Interviewer: The binder covers a mostly helical surface, with a few loops, on a carboxymuconolactone decarboxylase-like domain-containing protein from Bacteroidota.

The target sequence is: MAVIFKVPSHGEVAPEAQATFDFLTKATGKVPNLYATIGYSANALNSYMAYVQAQAKGSFHGKEREAVYLIVSQLNGCEYCLASHTASAMRFGWTEDETLALRAGTYQKGEWQLIYKIIKSVIENRGEVAGDLLNEFFEYGYHEKELMDLMVLINLMTFTNYAYRLTKIPIDFPAAKPVK

The starting minibinder, 65 residues long, is: MMNEEAKEELKELLEKYYEDIDEEKAKQILKEYKSGDPNTRFNIIQGPQMSKGDAEKFLKLVEKL

Here is the predicted structure of the unmutated complex.
């Protein structure tokens, strides 16, 4: 029998999640369906929000973070996260065609082939990355700090990717184009 | 007419989260927030992962400007 998940209303979540719903409504006018659904657990929602906000001080700036989020979301197959992060990535200066190339692993400029291969290996091999690929990462000019910050981004995006794939609640952002 | 002090505060706040912020870009983000739908507002606030405190500061600057 199929289980159907519903997006909870404000009254169906605990007060600590209601406070987060109120903040998002005041600041933006919406509580995205995925955030609301994670909010069945106030702990999960508020922990995720704090984790994400801390990444503003990490090694990867907003434009770079959005590229990582698109690559991770494509590899994990999260249509919701692809929809929401395509719009955000374009706000940070990615063109739509560039977002498609990032997702496909074909964006040739700068570090993005290297980053794609590392992300793909982490996801497909449960964290394992070949030593020669790690050497390329360090030779590019990154250090262990950037490697750990990349791991954080992979894992926090995977959390929301899996939360969506588990629940399949309606997507409330414009759909992203498919990779051809 | 924008208050010059508030304009500088907005630019400094946005520099924490967005790259290559200048006066024109900060003004554009403000305009997009004021006229935007909830998806646009969400992307402006949550896309860069603003802290709650900085988001509240941003909202106060929107009121002034």
């Amino acid at each position: 029998m199929a289980v159907i998940f519903k997006v909870p209303s404000h009254g169906e979540v605990a007060p600590e999640a209601q406070a987060t719903f109120d903040f998002l409504t005041k600041a933006t006018g919406k509580v995205p369906n995925l955030y609301a659904t994670i909010g069945y657990s106030a702990n999960a929602l508020n922990s995720y929000m704090a984790y994400v906000q801390a990444q503003a001080k990490g090694s990867f700036h907003g434009k770079e973070r959005e590229a990582v989020y698109l690559i991770v979301s494509q590899l994990n197959g999260c249509e919701y996260c692809l929809a929401s992060h395509t719009a955000s990535a374009m706000r940070f200066g990615w063109t739509e065609d560039e977002t498609l190339a990032l997702r496909a692993g074909t964006y040739q400029k700068g570090e993005w082939q290297l980053i794609y291969k590392i992300i793909k290996s982490v996801i497909e091999n449960r964290g394992e990355v070949a030593g020669d690929l790690l050497n390329e990462f360090f030779e590019y000019g990154y250090h262990e700090k950037e490697l750990m910050d990349l791991m954080v981004l992979i894992n926090l995006m995977t959390f929301t990717n899996y939360a969506y794939r588990l629940t399949k609640i309606p997507i409330d952002f414009p759909a992203a184009k498919p990779v051809k | 007419m924008m208050n010059e002090e508030a304009k500088e505060e907005l630019k400094e706040l946005l520099e924490k989260y967005y790259e290559d912020i200048d006066e024109e870009k900060a003004k554009q983000i403000l305009k997009e927030y004021k006229s935007g739908d909830p998806n646009t507002r969400f992307n402006i606030i949550q896309g860069p992962q603003m802290s709650k405190g900085d988001a509240e500061k941003f909202l106060k600057l929107v009121e002034k400007l």

What kind of evidence do we have?

Designer: Every structure and binding effect here comes from computation, not measurement.

Interviewer: Does changing the binder's Pro48 to Ala reduce binding to the target?

Designer: No, predicted binding holds. This loop residue loses its contact with target Phe92 but keeps its backbone hydrogen bond to target Arg65, which also gains a bond from binder Gln49. The parent, meaning the best design so far, stays unchanged.

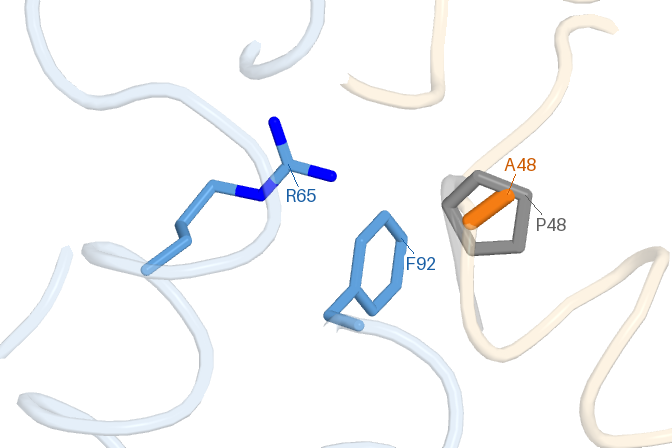
Pro48 to Ala, with the old side chain gray, the new one orange, and target Arg65 and Phe92 blue. The close-ups each come from a single predicted structure, whose polar contacts are dashed; some don't hold up in repeat predictions, and the text doesn't count them.

Interviewer: Does Gly47 to Leu weaken the interaction?

Designer: Yes, the modelled interaction is far weaker. The glycine, in helix 3, grazes target Arg65, Glu66, Ser88 and Phe92. Leucine presses against Ser88, and binder Gln49 loses its hydrogen bond to the backbone of target Val52. There is probably too little room for a bulky side chain.

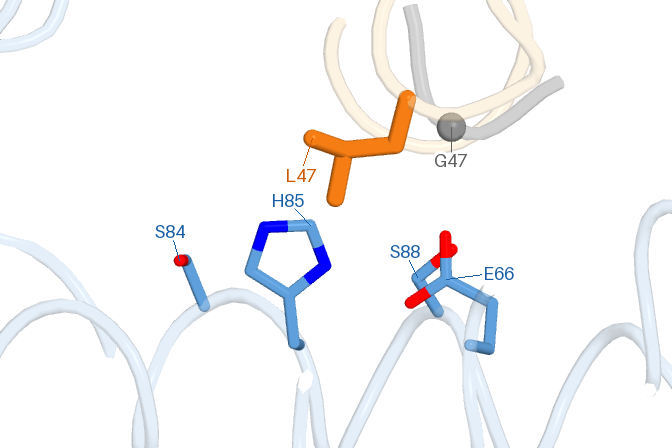
Gly47 to Leu, beside target Glu66, Ser84, His85 and Ser88.

Interviewer: Glu32 to Leu: good idea or bad idea for binding?

Designer: Bad idea; predicted binding drops. Glu32, in helix 2, forms a salt bridge with target Arg91. Leucine is uncharged and hardly reaches that arginine, so the lost pairing likely explains the drop.

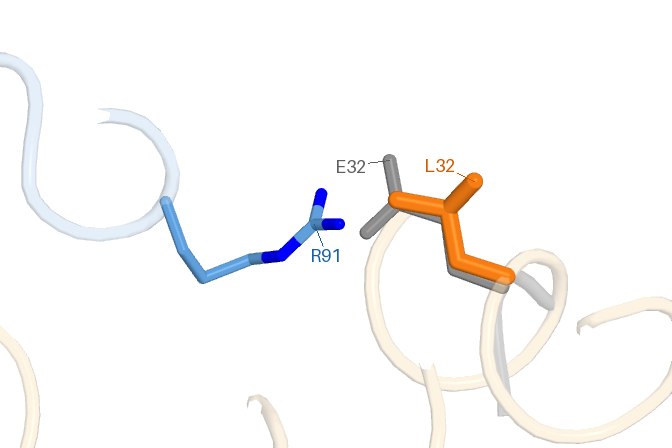
Glu32 to Leu, with target Arg91.

Interviewer: Does combining Ile45 to Val, Gln46 to Trp and Met50 to Glu reduce binding?

Designer: Yes, it is predicted to reduce it sharply. In helix 3, the shorter valine nearly loses touch with target Thr28. Tryptophan trades target Leu24 for Tyr35, Val52, His85, Ser88 and a hydrogen bond to Glu66. In the loop, Glu50 gives up a backbone bond to target Gln53 and pairs with target Arg65, but lies near the negative Glu66. Binder Tyr17 and Pro48 also lose their contacts. New contacts can come at the expense of existing ones, though no single edit can be blamed here.

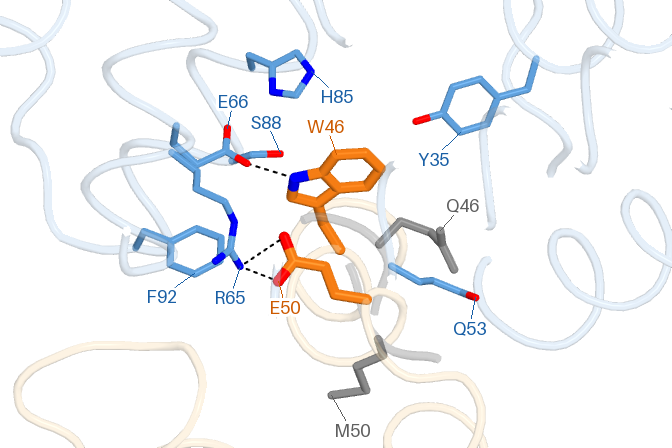
Gln46 to Trp and Met50 to Glu, among target Tyr35, Gln53, Arg65, Glu66, His85 and Ser88.

Interviewer: Does Asn39 to Tyr weaken the interaction?

Designer: Yes, it weakens the computed interaction. Asn39, in helix 3, hydrogen-bonds to target Lys30 and rests against Phe173. Tyrosine keeps Phe173 but bonds to the backbone of target Asp172 instead, while binder Ile45 loses its packing against target Thr28. The larger ring may disturb how the helix sits.

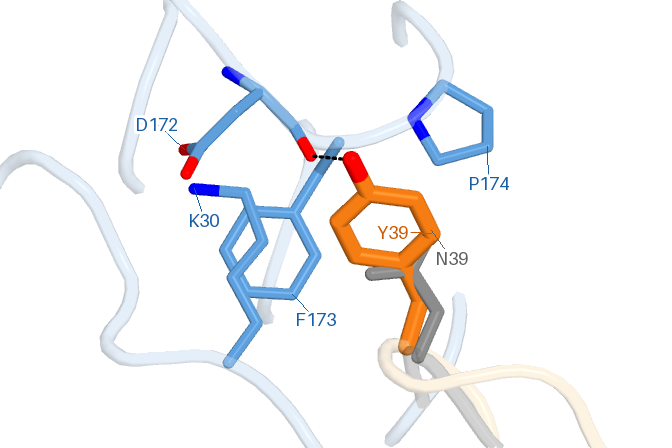
Asn39 to Tyr, near target Lys30, Asp172, Phe173 and Pro174.

Interviewer: Is Ser51 to Thr a good or bad idea?

Designer: Neither, really. Predicted binding holds steady. Either loop residue only brushes target Gln53, so the extra methyl seems to have little to do. The starting design is still the parent.

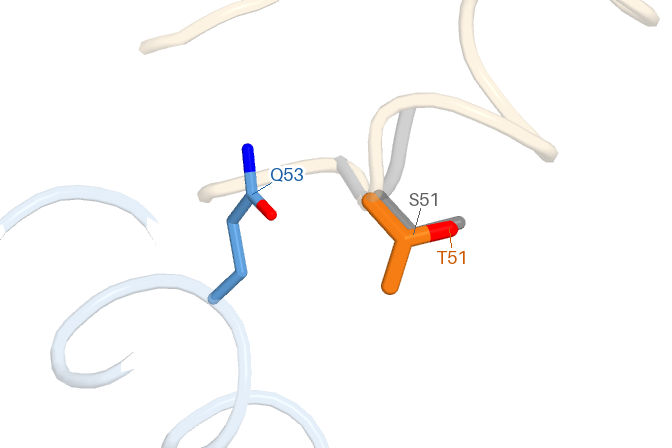
Ser51 to Thr, with target Gln53.

Interviewer: Does the mutant with Asn39 to Gln, Arg41 to Glu and Phe42 to Gln bind less well?

Designer: Yes, predicted binding falls steeply. In the parent, these helix 3 residues meet target Thr28, Lys30, Pro32, Tyr35 and Phe173. The mutant cannot be placed reliably, so its contacts are unknown. Taking an aromatic ring off a largely nonpolar patch is a plausible cause, but the charge reversal and the edit at 39 could also matter.

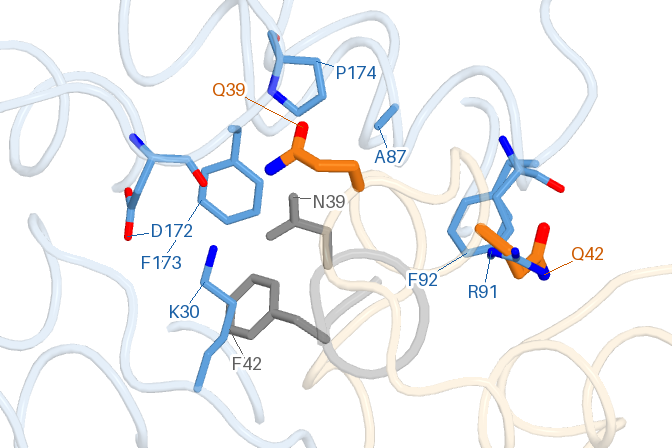
Asn39 to Gln and Phe42 to Gln, overlaid on the parent's pose, with target residues including Lys30, Arg91 and Phe173.

Interviewer: Does Phe42 to Trp weaken the interaction?

Designer: No, the modelled interaction tightens. Tryptophan keeps the contacts with target Thr28, Pro32, Tyr35 and Phe173 and also reaches Leu24, so the larger ring probably fills this patch more completely. Binder Asn43 also gains contact with target Ala87, and binder Gln49 a hydrogen bond to target Arg65. This mutant becomes the parent.

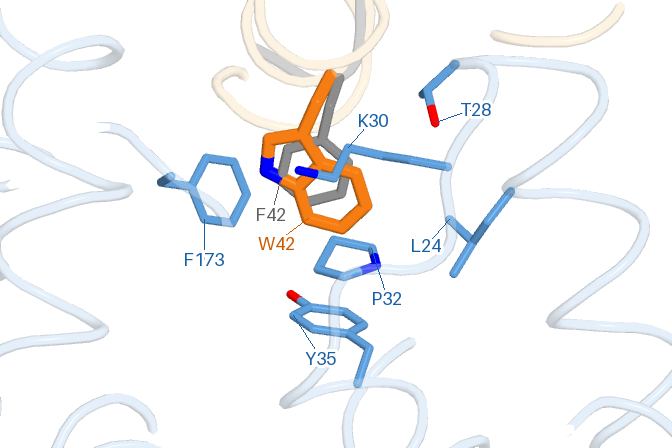
Phe42 to Trp, among target Leu24, Thr28, Pro32, Tyr35 and Phe173.

Interviewer: Asn43 to Thr, Lys52 to Gln and Leu59 to Val together: good idea or bad?

Designer: Good idea, predicted affinity rises. In helix 3, Thr43 keeps target Ala87, adds Ser88 and Arg91, and hydrogen-bonds to that arginine. In helix 4, Gln52 stays against target Phe23, now joined by binder Glu56, while Val59 keeps target Ala27 but loses Lys26. Threonine's methyl and hydroxyl may suit its mixed surroundings, but its contribution isn't isolated. All three edits join Trp42 in the new parent.

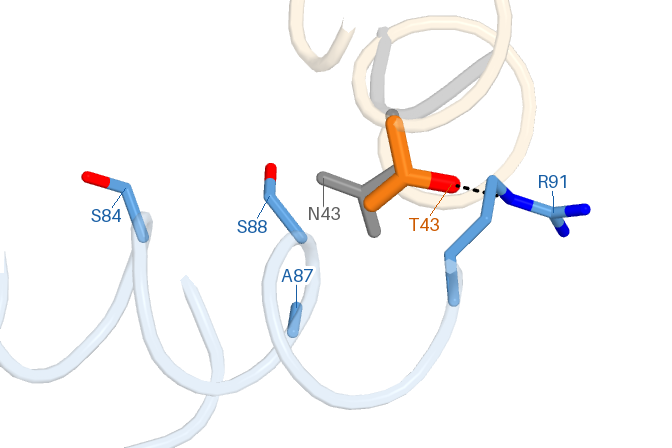
Asn43 to Thr, facing target Ser84, Ala87, Ser88 and Arg91.

Interviewer: Do Trp42 to Lys, Pro48 to Asp and Met50 to Asn together reduce binding?

Designer: Yes, the predicted loss is large, and no dependable bound arrangement emerges. Lysine puts a charge where the ring covered nonpolar surface, and the other edits alter the loop that bonds to target Arg65 and Gln53. Losing the ring is a likely cause, though the effects can't be separated.

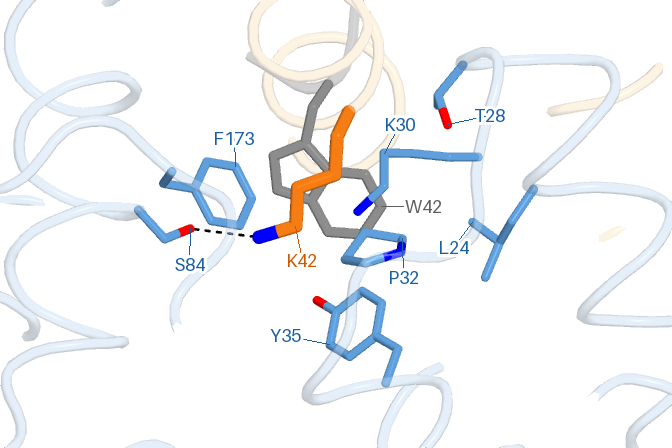
Trp42 to Lys, with target Leu24, Thr28, Pro32, Tyr35 and Phe173.

Interviewer: Does Glu19 to Asp weaken the interaction?

Designer: No, the computed interaction is essentially unaffected. This loop glutamate lies near the like-charged target Glu64. The shorter aspartate avoids that and just skims target His61, with no evident benefit, so the parent keeps Glu19.

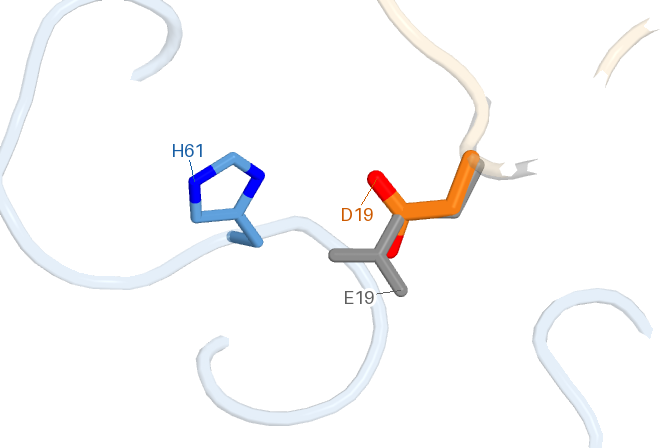
Glu19 to Asp, near target His61.

Interviewer: Ser51 to Ala: good or bad for binding?

Designer: Neither; binding is expected to hold steady. Alanine makes the same glancing contact with target Gln53, suggesting the hydroxyl is dispensable. The parent stays as it is.

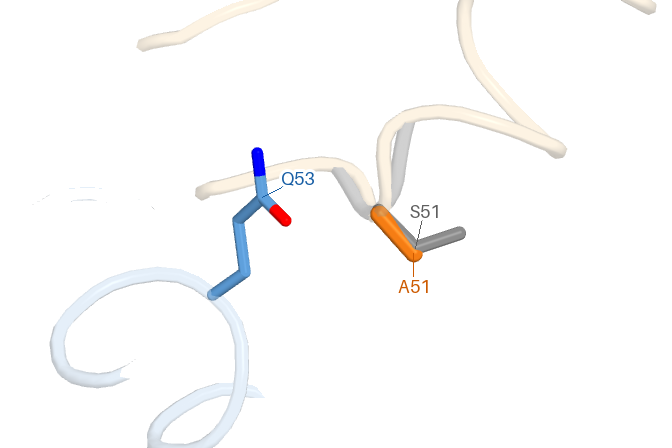
Ser51 to Ala, with target Gln53.

Interviewer: Does combining Glu32 to Arg, Arg41 to Ser and Pro48 to Ile reduce binding?

Designer: Yes, predicted binding is far poorer, and the mutant's placement is too uncertain to read contacts from. Arg32 replaces the salt-bridge partner of target Arg91 with a like charge, which could repel it. The other edits alter side chains that lie against target Thr28 and Phe92, so the blame may be shared.

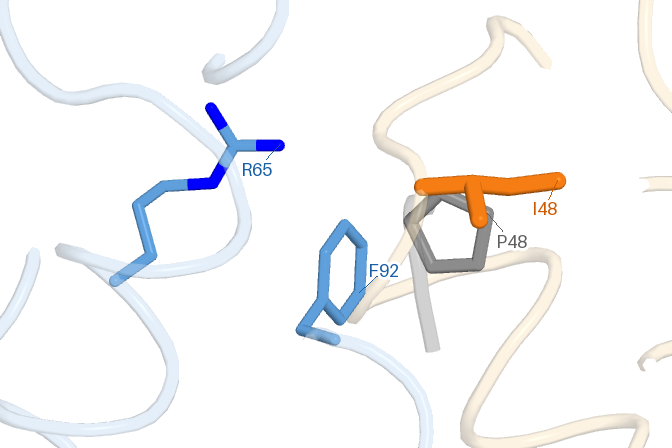
Pro48 to Ile, beside target Arg65 and Phe92.

Interviewer: Does Ile44 to Glu weaken the interaction?

Designer: Yes, it weakens the modelled interaction. Ile44, in helix 3, lies against target Arg91. Glutamate keeps that contact and even adds a salt bridge, so the local contacts don't explain the result. Binder Gln49 does lose its bond to target Arg65. Also, with binder Glu32 already pairing with Arg91, a second acid may not repay the cost of shedding water.

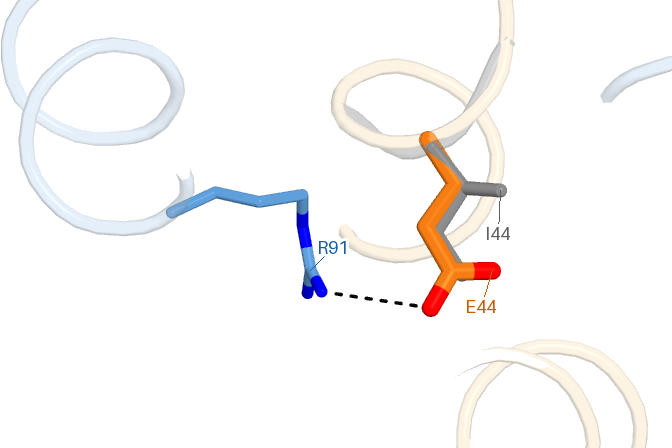
Ile44 to Glu, with target Arg91.

Interviewer: Pro38 to Trp: good idea or bad?

Designer: Neither, really. Predicted binding stays about level. This helix 3 proline touches target Gly29 and Lys30, and tryptophan adds Pro32, Asp172 and Phe173. However, binder Asn39 loses its hold on Lys30 and Phe173, so gains and losses may cancel. The parent keeps proline.

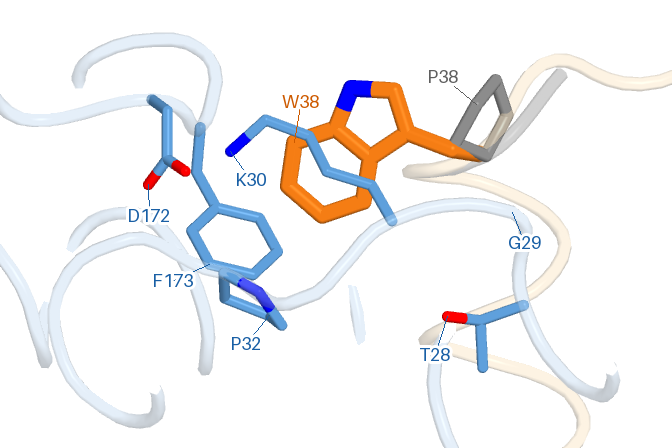
Pro38 to Trp, near target Gly29, Lys30, Pro32, Asp172 and Phe173.

Interviewer: Which design comes out best overall?

Designer: The one carrying Phe42 to Trp, Asn43 to Thr, Lys52 to Gln and Leu59 to Val. It is predicted to bind better than the start, with a confidently modelled interface.

Its sequence is: MMNEEAKEELKELLEKYYEDIDEEKAKQILKEYKSGDPNTRWTIIQGPQMSQGDAEKFVKLVEKL

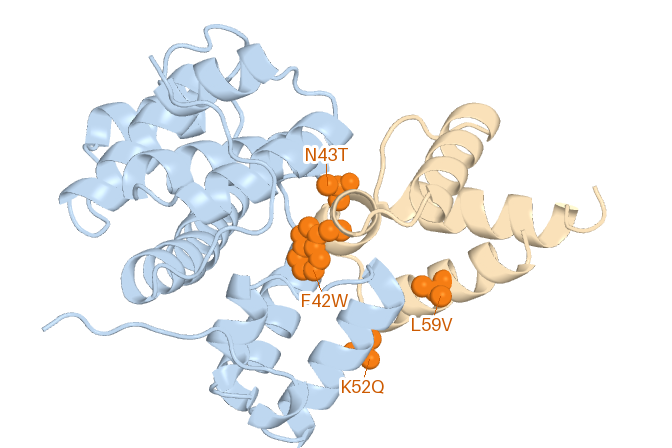
The whole final complex, with the target pale blue, the binder pale orange and side chains that differ from the start as orange spheres.

Interviewer: What does this target want from a binder?

Designer: The predictions favor an interface carried by binder helix 3 and the following loop. Position 42 suits a large aromatic, tryptophan over phenylalanine, against target Leu24, Thr28, Pro32, Tyr35 and Phe173. Around target Arg91, they favor an acid at binder position 32 and nonpolar isoleucine over glutamate at 44. Binder Thr43, Gln52 and Val59 are favored as a set.

They also favor keeping tiny glycine at 47 and compact, polar asparagine at 39, while the modest swaps at 19 and 51 and alanine at 48 change little. They argue against bulk at 47, removing the acid at 32, and combinations that put a polar or charged residue at 42. Be wary, too, of larger side chains that gain contacts by displacing those of their neighbors.